User: The target is a transposase IS200-like domain-containing protein from an Ignavibacteria bacterium, paired with a 63-residue minibinder.

Target: MTTRKLQPNTNTFYFITFTCYEWISLFEITNLYNYIYECFDHLELQRIYNCGYVIMPNHLHMLVYMAHTERTINKIIGESKRFMAYEIVNRLKKLSRFDLLNVLGESVTQHERRRSTMYLDHRKTLKK

Starting binder: MRRYPDSRFEAEELPDGRYEFALFVFDEDGELIYAIHGVRRDGETPEQAREILERFLEALLEQ

Computed backbone of the complex, before any changes:
């Protein structure tokens, strides 16, 4: 075995997008906005600093600076995506939105091999 | 004929002397399509904040 620690792509900017399944306005329906701000705080603890954001009812964009860390951007952002997905499901249950839970359940069944209920995209757009 | 989206930069001074920044972006019909919020940094000038938010808008338009 010759595996060594991967060199993370850090000390740079990423442009990140989270998109809700089928563009359903899940952020608005569940009023997830306070939880999204908590996710921003959690990212800061992971040395990913928010430089700007836009939150829409069915997607969000953010520009972040990733300081040096041993973790990868994809792993950290993947955790945030899972946290938001769990909270969306939790709130849909409390709202008795079983119609949407069924739609999302079909998505999860179809995507279990792909491991995604939300689209994640990132790119580097700023150098300083 | 389509043109570049109109935008308006705003800076609001908070009671403690800090600033909040936003770049509002409008479609051809004047409807708001984005409110890009800037996260305040120590020592950041309004001009630096505007440049960051305009770079953010450029990234959105490339999608």
């Amino acid at each position: 075995m010759t595996t060594r620690k991967l060199q993370p792509n850090t000390n740079t900017f990423y442009f990140i997008t989270f998109t809700c399944y089928e563009w359903i306005s899940l952020f608005e329906i569940t009023n997830l906005y306070n939880y999204i701000y908590e996710c921003f705080d959690h990212l800061e603890l992971q040395r990913i600093y928010n430089c700007g954001y836009v939150i829409m009812p069915n997607h969000l964009h953010m520009l972040v600076y990733m300081a040096h860390t041993e973790r990868t951007i994809n792993k950290i952002i993947g955790e945030s995506k899972r946290f938001m997905a769990y909270e969306i499901v939790n709130r849909l249950k409390k709202l008795s939105r079983f119609d949407l839970l069924n739609v999302l359940g079909e998505s999860v069944t179809q995507h279990e091999r792909r491991r995604s209920t939300m689209y994640l995209d990132h790119r580097k757009t700023l150098k300083k | 004929m389509r043109r570049y989206p109109d935008s308006r930069f705003e800076a609001e001074e908070l009671p403690d002397g800090r600033y909040e920044f936003a770049l509002f972006v409008f479609d051809e019909d004047g409807e708001l399509i984005y409110a890009i919020h800037g996260v305040r940094r120590d020592g950041e000038t309004p001009e630096q904040a505007r440049e960051i938010l305009e770079r953010f808008l450029e990234a959105l338009l490339e999608q």

Where is the site?

Reply: It centers on the target's strands, around F15, Y49 to V54, H61 and L63. The binder meets them with its third strand and its helix. All structures here are computed, and so is every verdict on whether a swap helps or hurts binding; nothing is measured.

User: What do the binder swaps I33V and A59L do?

Reply: Strand residue I33 grazes target M56, and helix residue A59 rests on target F15. The pair ranks better and becomes the working design. Both keep those partners. Leucine may cover the aromatic ring more fully, though neither swap is tested alone.

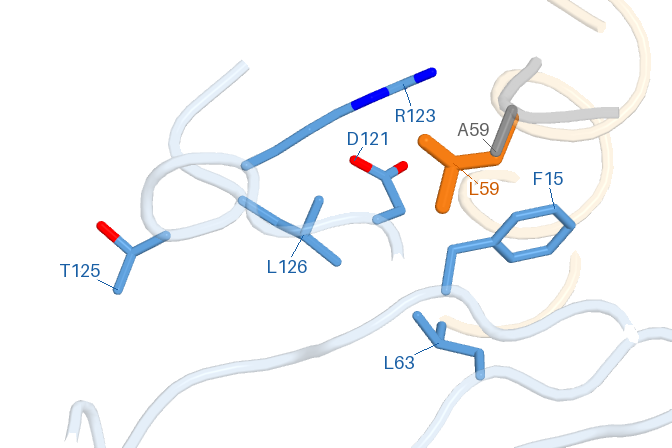
A59L near target F15 and L63, with the old side chain gray, the new one orange and target residues blue. Only one of the repeated predictions is pictured each time, with dashes for its possible hydrogen bonds; the description keeps to bonds found in a majority of the models.

User: Next come H37F, G38Y and L60W.

Reply: H37 lies against target Y53, and their backbones hydrogen-bond. G38 skims target C51 and G52, while L60 sits on target F15 and H61. The modelled interaction gets far weaker, with no reliable placement of the binder. Two much larger side chains may crowd the interface.

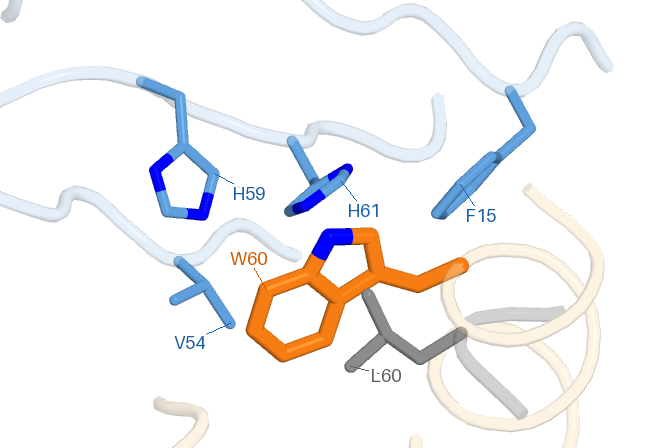
L60W laid onto the earlier pose, near target F15 and H61.

User: And R41H, F56L and E62R?

Reply: In the working design, loop residue R41 forms a salt bridge with target E44 and touches target Y49. F56 spans target F15, G52 to V54 and H61 to L63; E62 has no steady partner. This round ranks far worse, and its pose is uncertain. Losing the salt bridge or reshaping position 56 could be responsible.

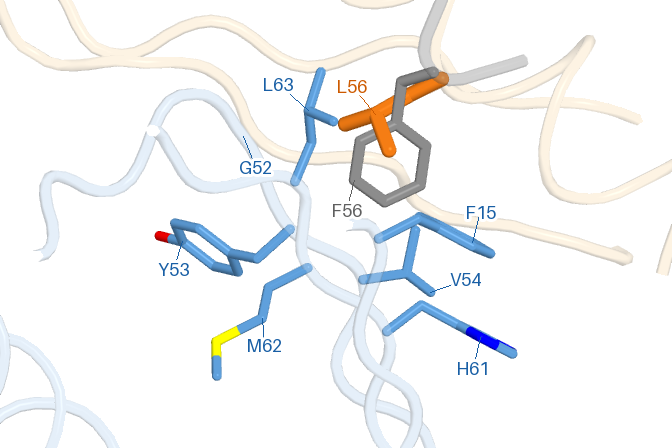
F56L beside target F15, Y53, V54 and L63.

User: What about A35Y, F56Q and L60V?

Reply: A35 brushes target Y53 and V54, while F56 and L60 share target F15 and H61. The ranking drops sharply, and no dependable pose emerges. Polar glutamine probably suits this largely hydrophobic patch poorly, although either companion swap could contribute.

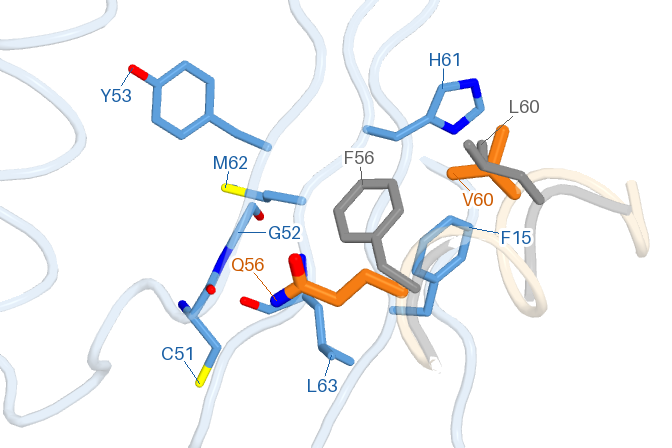
F56Q and L60V laid onto the earlier pose, near target F15, H61 and L63.

User: How do I36T and L60F fare?

Reply: I36 leans on target V54, and L60 on target F15 and H61. The modelled interaction is much weaker, leaving the binder's position unclear. Threonine offers less nonpolar surface, and a rigid ring may not fit where leucine does.

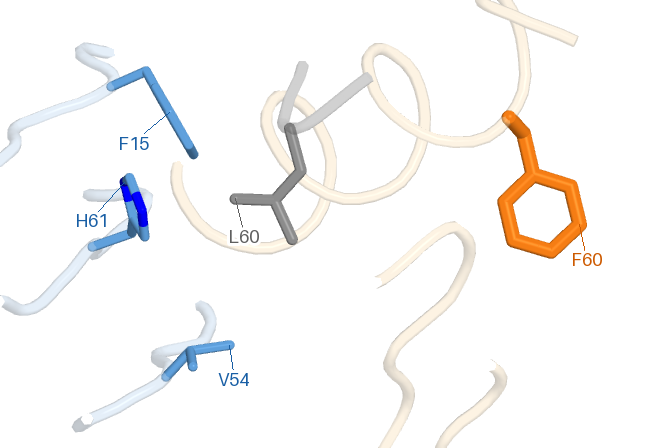
L60F laid onto the earlier pose, beside target F15, V54 and H61.

User: Suppose the swaps are H37F, R55D and E58Q.

Reply: H37 pairs with target Y53. On the helix, R55 just reaches target K128, and E58 has no lasting contact. The variant ranks worse. F37 keeps both the packing and the backbone bond, which needs no particular side chain. D55 and Q58 have no steady partners, and L59 gains target T125. These contacts don't explain the decline.

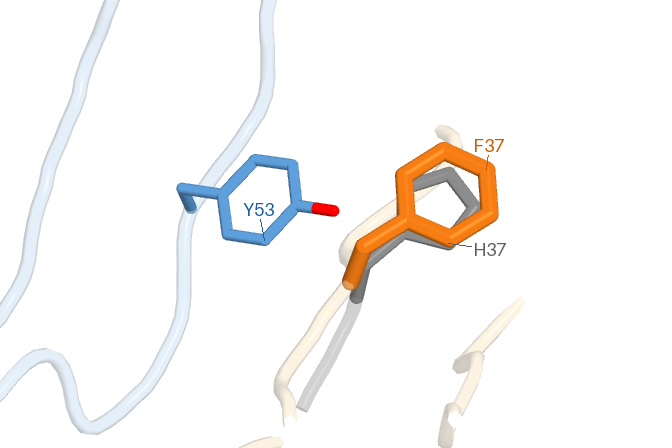
H37F beside target Y53.

User: What happens with G38W and L60F?

Reply: G38 lies close to target C51 and G52, and L60 covers target F15 and H61. Together the swaps rank far worse, without a trustworthy pose. Glycine may let the strands approach closely in a way tryptophan prevents, but L60F clouds that reading.

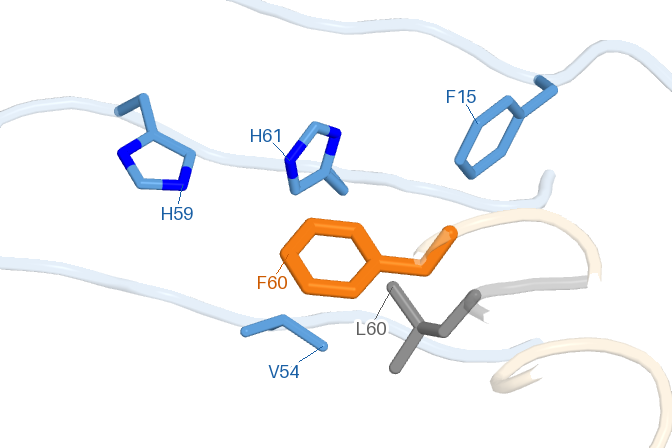
L60F near target F15, V54 and H61.

User: And R41Y with L59M?

Reply: R41 contacts target E44 and Y49, and L59 contacts target F15. The modelled interaction weakens, and the docking is uncertain. Tyrosine cannot supply arginine's positive charge, which is one possible cause.

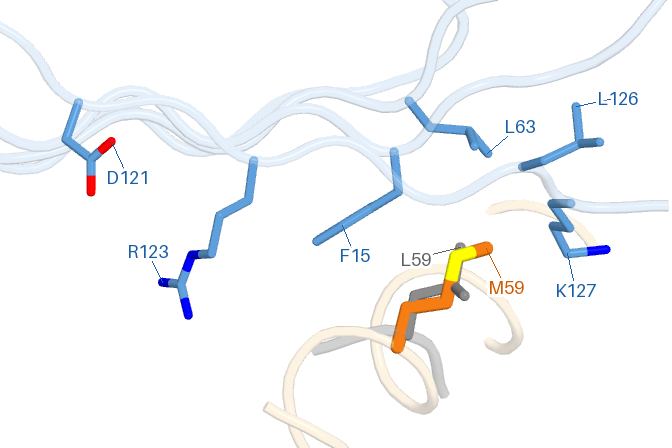
L59M near target F15, L63 and R123.

User: How about L59Y and E62Q?

Reply: L59 rests on target F15, whereas E62 holds nothing steadily. This pair ranks worse. Y59 still meets F15 and Q62 remains free, but binder Q63 loses its packing on F15. The larger ring may displace the end of the helix.

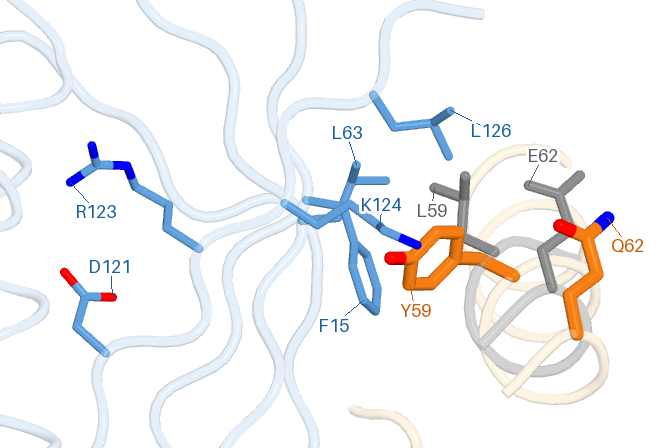
L59Y and E62Q near target F15, L63 and R123.

User: What do H37R, R55I and F56V do?

Reply: H37 pairs with target Y53, R55 grazes target K128, and F56 covers the broad patch from target F15 to L63. The modelled interaction gets stronger, making this the working design.

R37 keeps the backbone bond and packing, I55 brushes target L63, and V56 touches just target G52 and L63. Binder E20 gains a hydrogen bond to target Y53 and L60 reaches target V54, while V39 leaves target N50 and Y53. A smaller residue at 56 may let the binder settle differently, but the credit belongs to the trio.

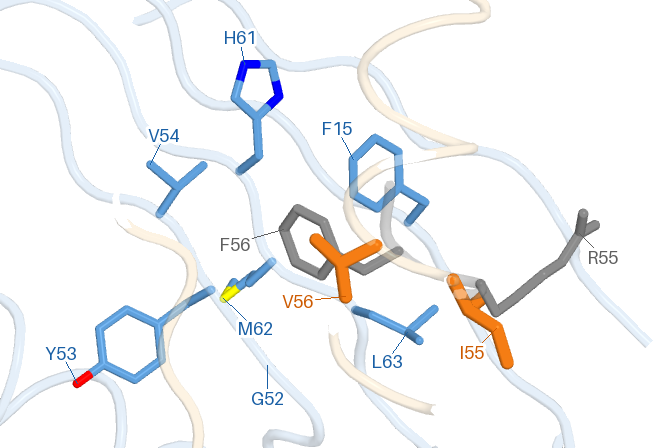
F56V and R55I near target G52, V54 and L63.

User: From there, what about V33I and I55P?

Reply: V33 has slight contact with target M56, as I55 does with target L63. The result ranks far worse and has no convincing pose. Proline is the likelier cause, since it breaks the backbone hydrogen bonding of a helix, whereas V33I merely restores the starting residue.

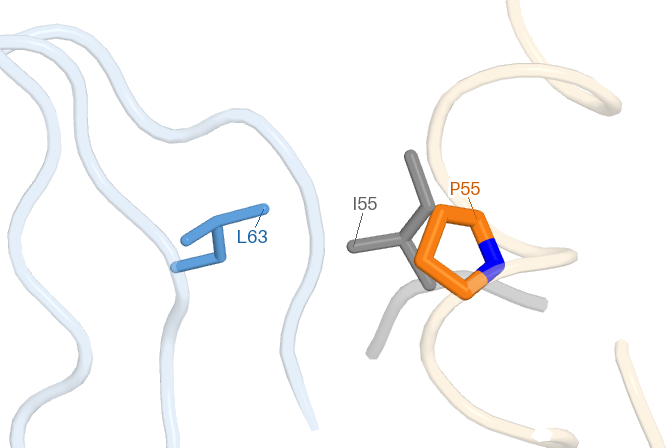
I55P laid onto the earlier pose, near target L63.

User: And R37Q with L60F?

Reply: R37 lies along target Y53, and L60 now touches target F15, V54 and H61. The modelled interaction weakens greatly, with no settled placement. Every variant carrying L60F so far fares badly, suggesting a poor fit for the ring, though it never appears alone.

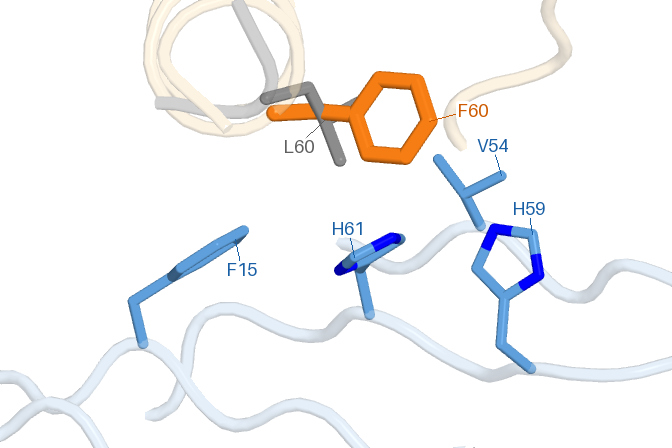
L60F beside target F15, V54 and H61.

User: What comes of A35W and R37L?

Reply: A35 lightly touches target Y53 and V54, and R37 pairs with that same Y53. The design ranks much worse. W35 additionally brushes target I55 and L37 keeps the backbone bond and packing, but binder E20 loses its hydrogen bond to Y53. Either swap might disturb the arrangement around that tyrosine.

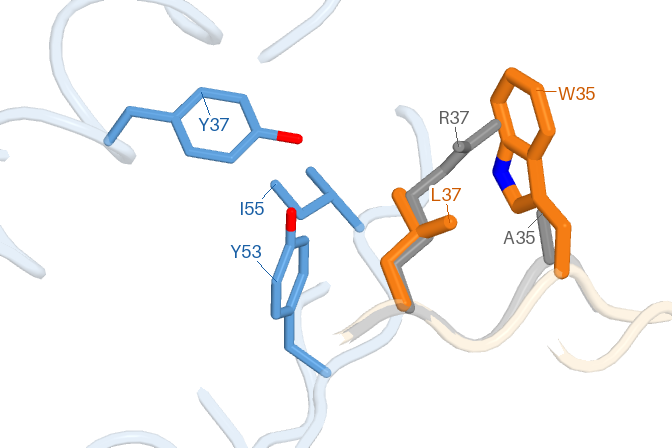
R37L and A35W near target Y37, Y53 and I55.

User: How do E51A and I52T turn out?

Reply: Both are on the helix, where E51 has no steady partner and I52 sits on target C51. They rank better and are carried into the working design. A51 stays free and T52 keeps C51, while binder I36 gains packing on target V54 and L60 loses it. A small repositioning is plausible, but the contacts give no clear reason for the gain.

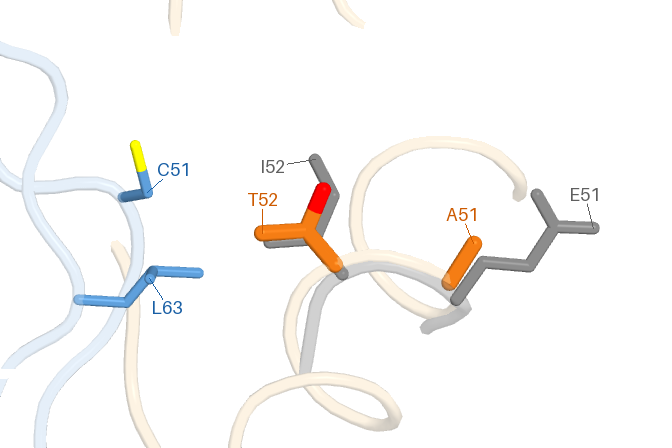
I52T and E51A near target C51 and L63.

User: What about D16N and V25A?

Reply: Neither D16, in a loop, nor V25, in the second strand, steadily touches the target. The modelled interaction gets weaker. N16 now grazes target Y37, and A25 has no stable contact. The interface offers little explanation; trimming valine might loosen the binder's own fold.

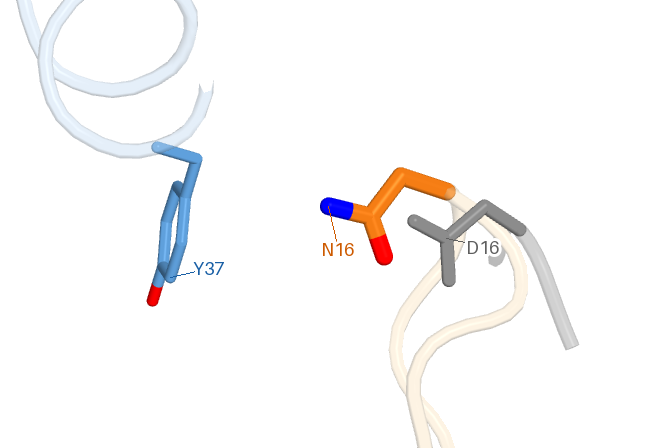
D16N near target Y37, with the old binder laid onto the new pose.

User: And R3K, D16N and G38I?

Reply: Loop residues R3 and D16 lack steady partners, while G38 skims target G52 and Y53. This ranks far worse, with the pose in doubt. As with tyrosine and tryptophan at 38, there may be too little room for the side chain.

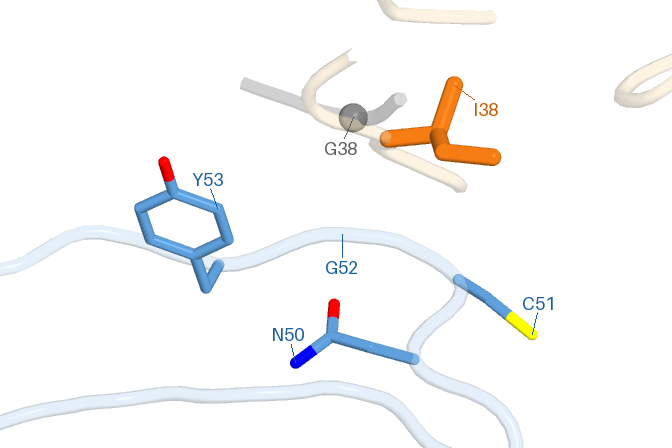
G38I beside target N50, C51, G52 and Y53.

User: What do A35R and L53Y do?

Reply: A35 brushes target Y53 and V54, and helix residue L53 brushes target C51 and G52. The modelled interaction becomes far weaker. The binder shifts, R35 finds no steady partner, and E20 loses its bond to target Y53. Binder Y53 still only grazes C51 and G52. Added bulk at either position may force the move.

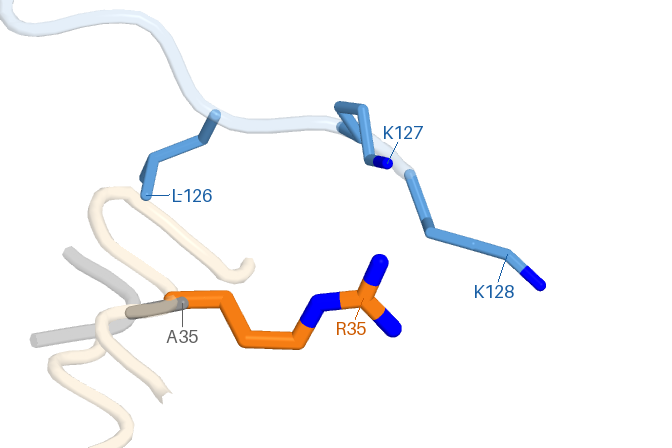
A35R near target L126, K127 and K128, with the old binder laid onto the new pose.

User: Which design is best overall?

Reply: The one combining I33V, H37R, E51A, I52T, R55I, F56V and A59L. It ranks far better than the start, and its interface is predicted with confidence.

Final binder: MRRYPDSRFEAEELPDGRYEFALFVFDEDGELVYAIRGVRRDGETPEQARATLEIVLELLLEQ

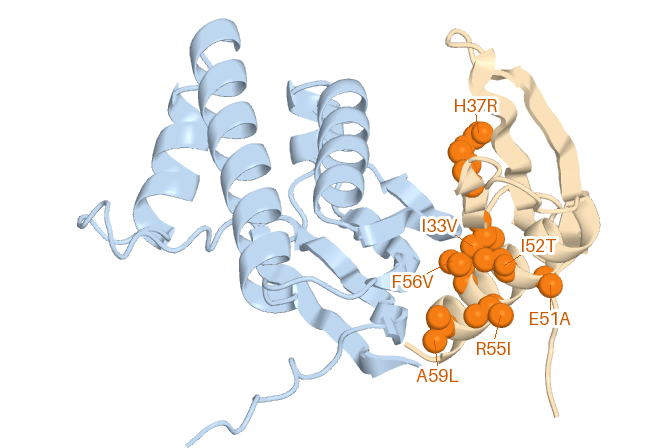
The final complex, with the target pale blue, the binder pale orange and side chains that differ from the start as orange spheres.

User: So what does this target want from a binder?

Reply: The predictions favor a strand that pairs with the backbone of target Y53, with binder R37 lying against that tyrosine, E20 hydrogen-bonding to it and I36 on target V54. On the helix, they favor moderate-sized aliphatic side chains: V56 on target G52 and L63, L59 on target F15, L63 and K127, and L60 on target F15 and H61. Nearby, T52 covers target C51. Around this core, binder R18 forms a salt bridge with target D41, R41 rests on target Y49, and Q63 hydrogen-bonds to target R123.

They disfavor bulk at binder positions 35 and 38, aromatic rings at 59 and 60, replacing R41, and proline within the helix. Since the swaps all come in groups, these preferences are inferred from combinations.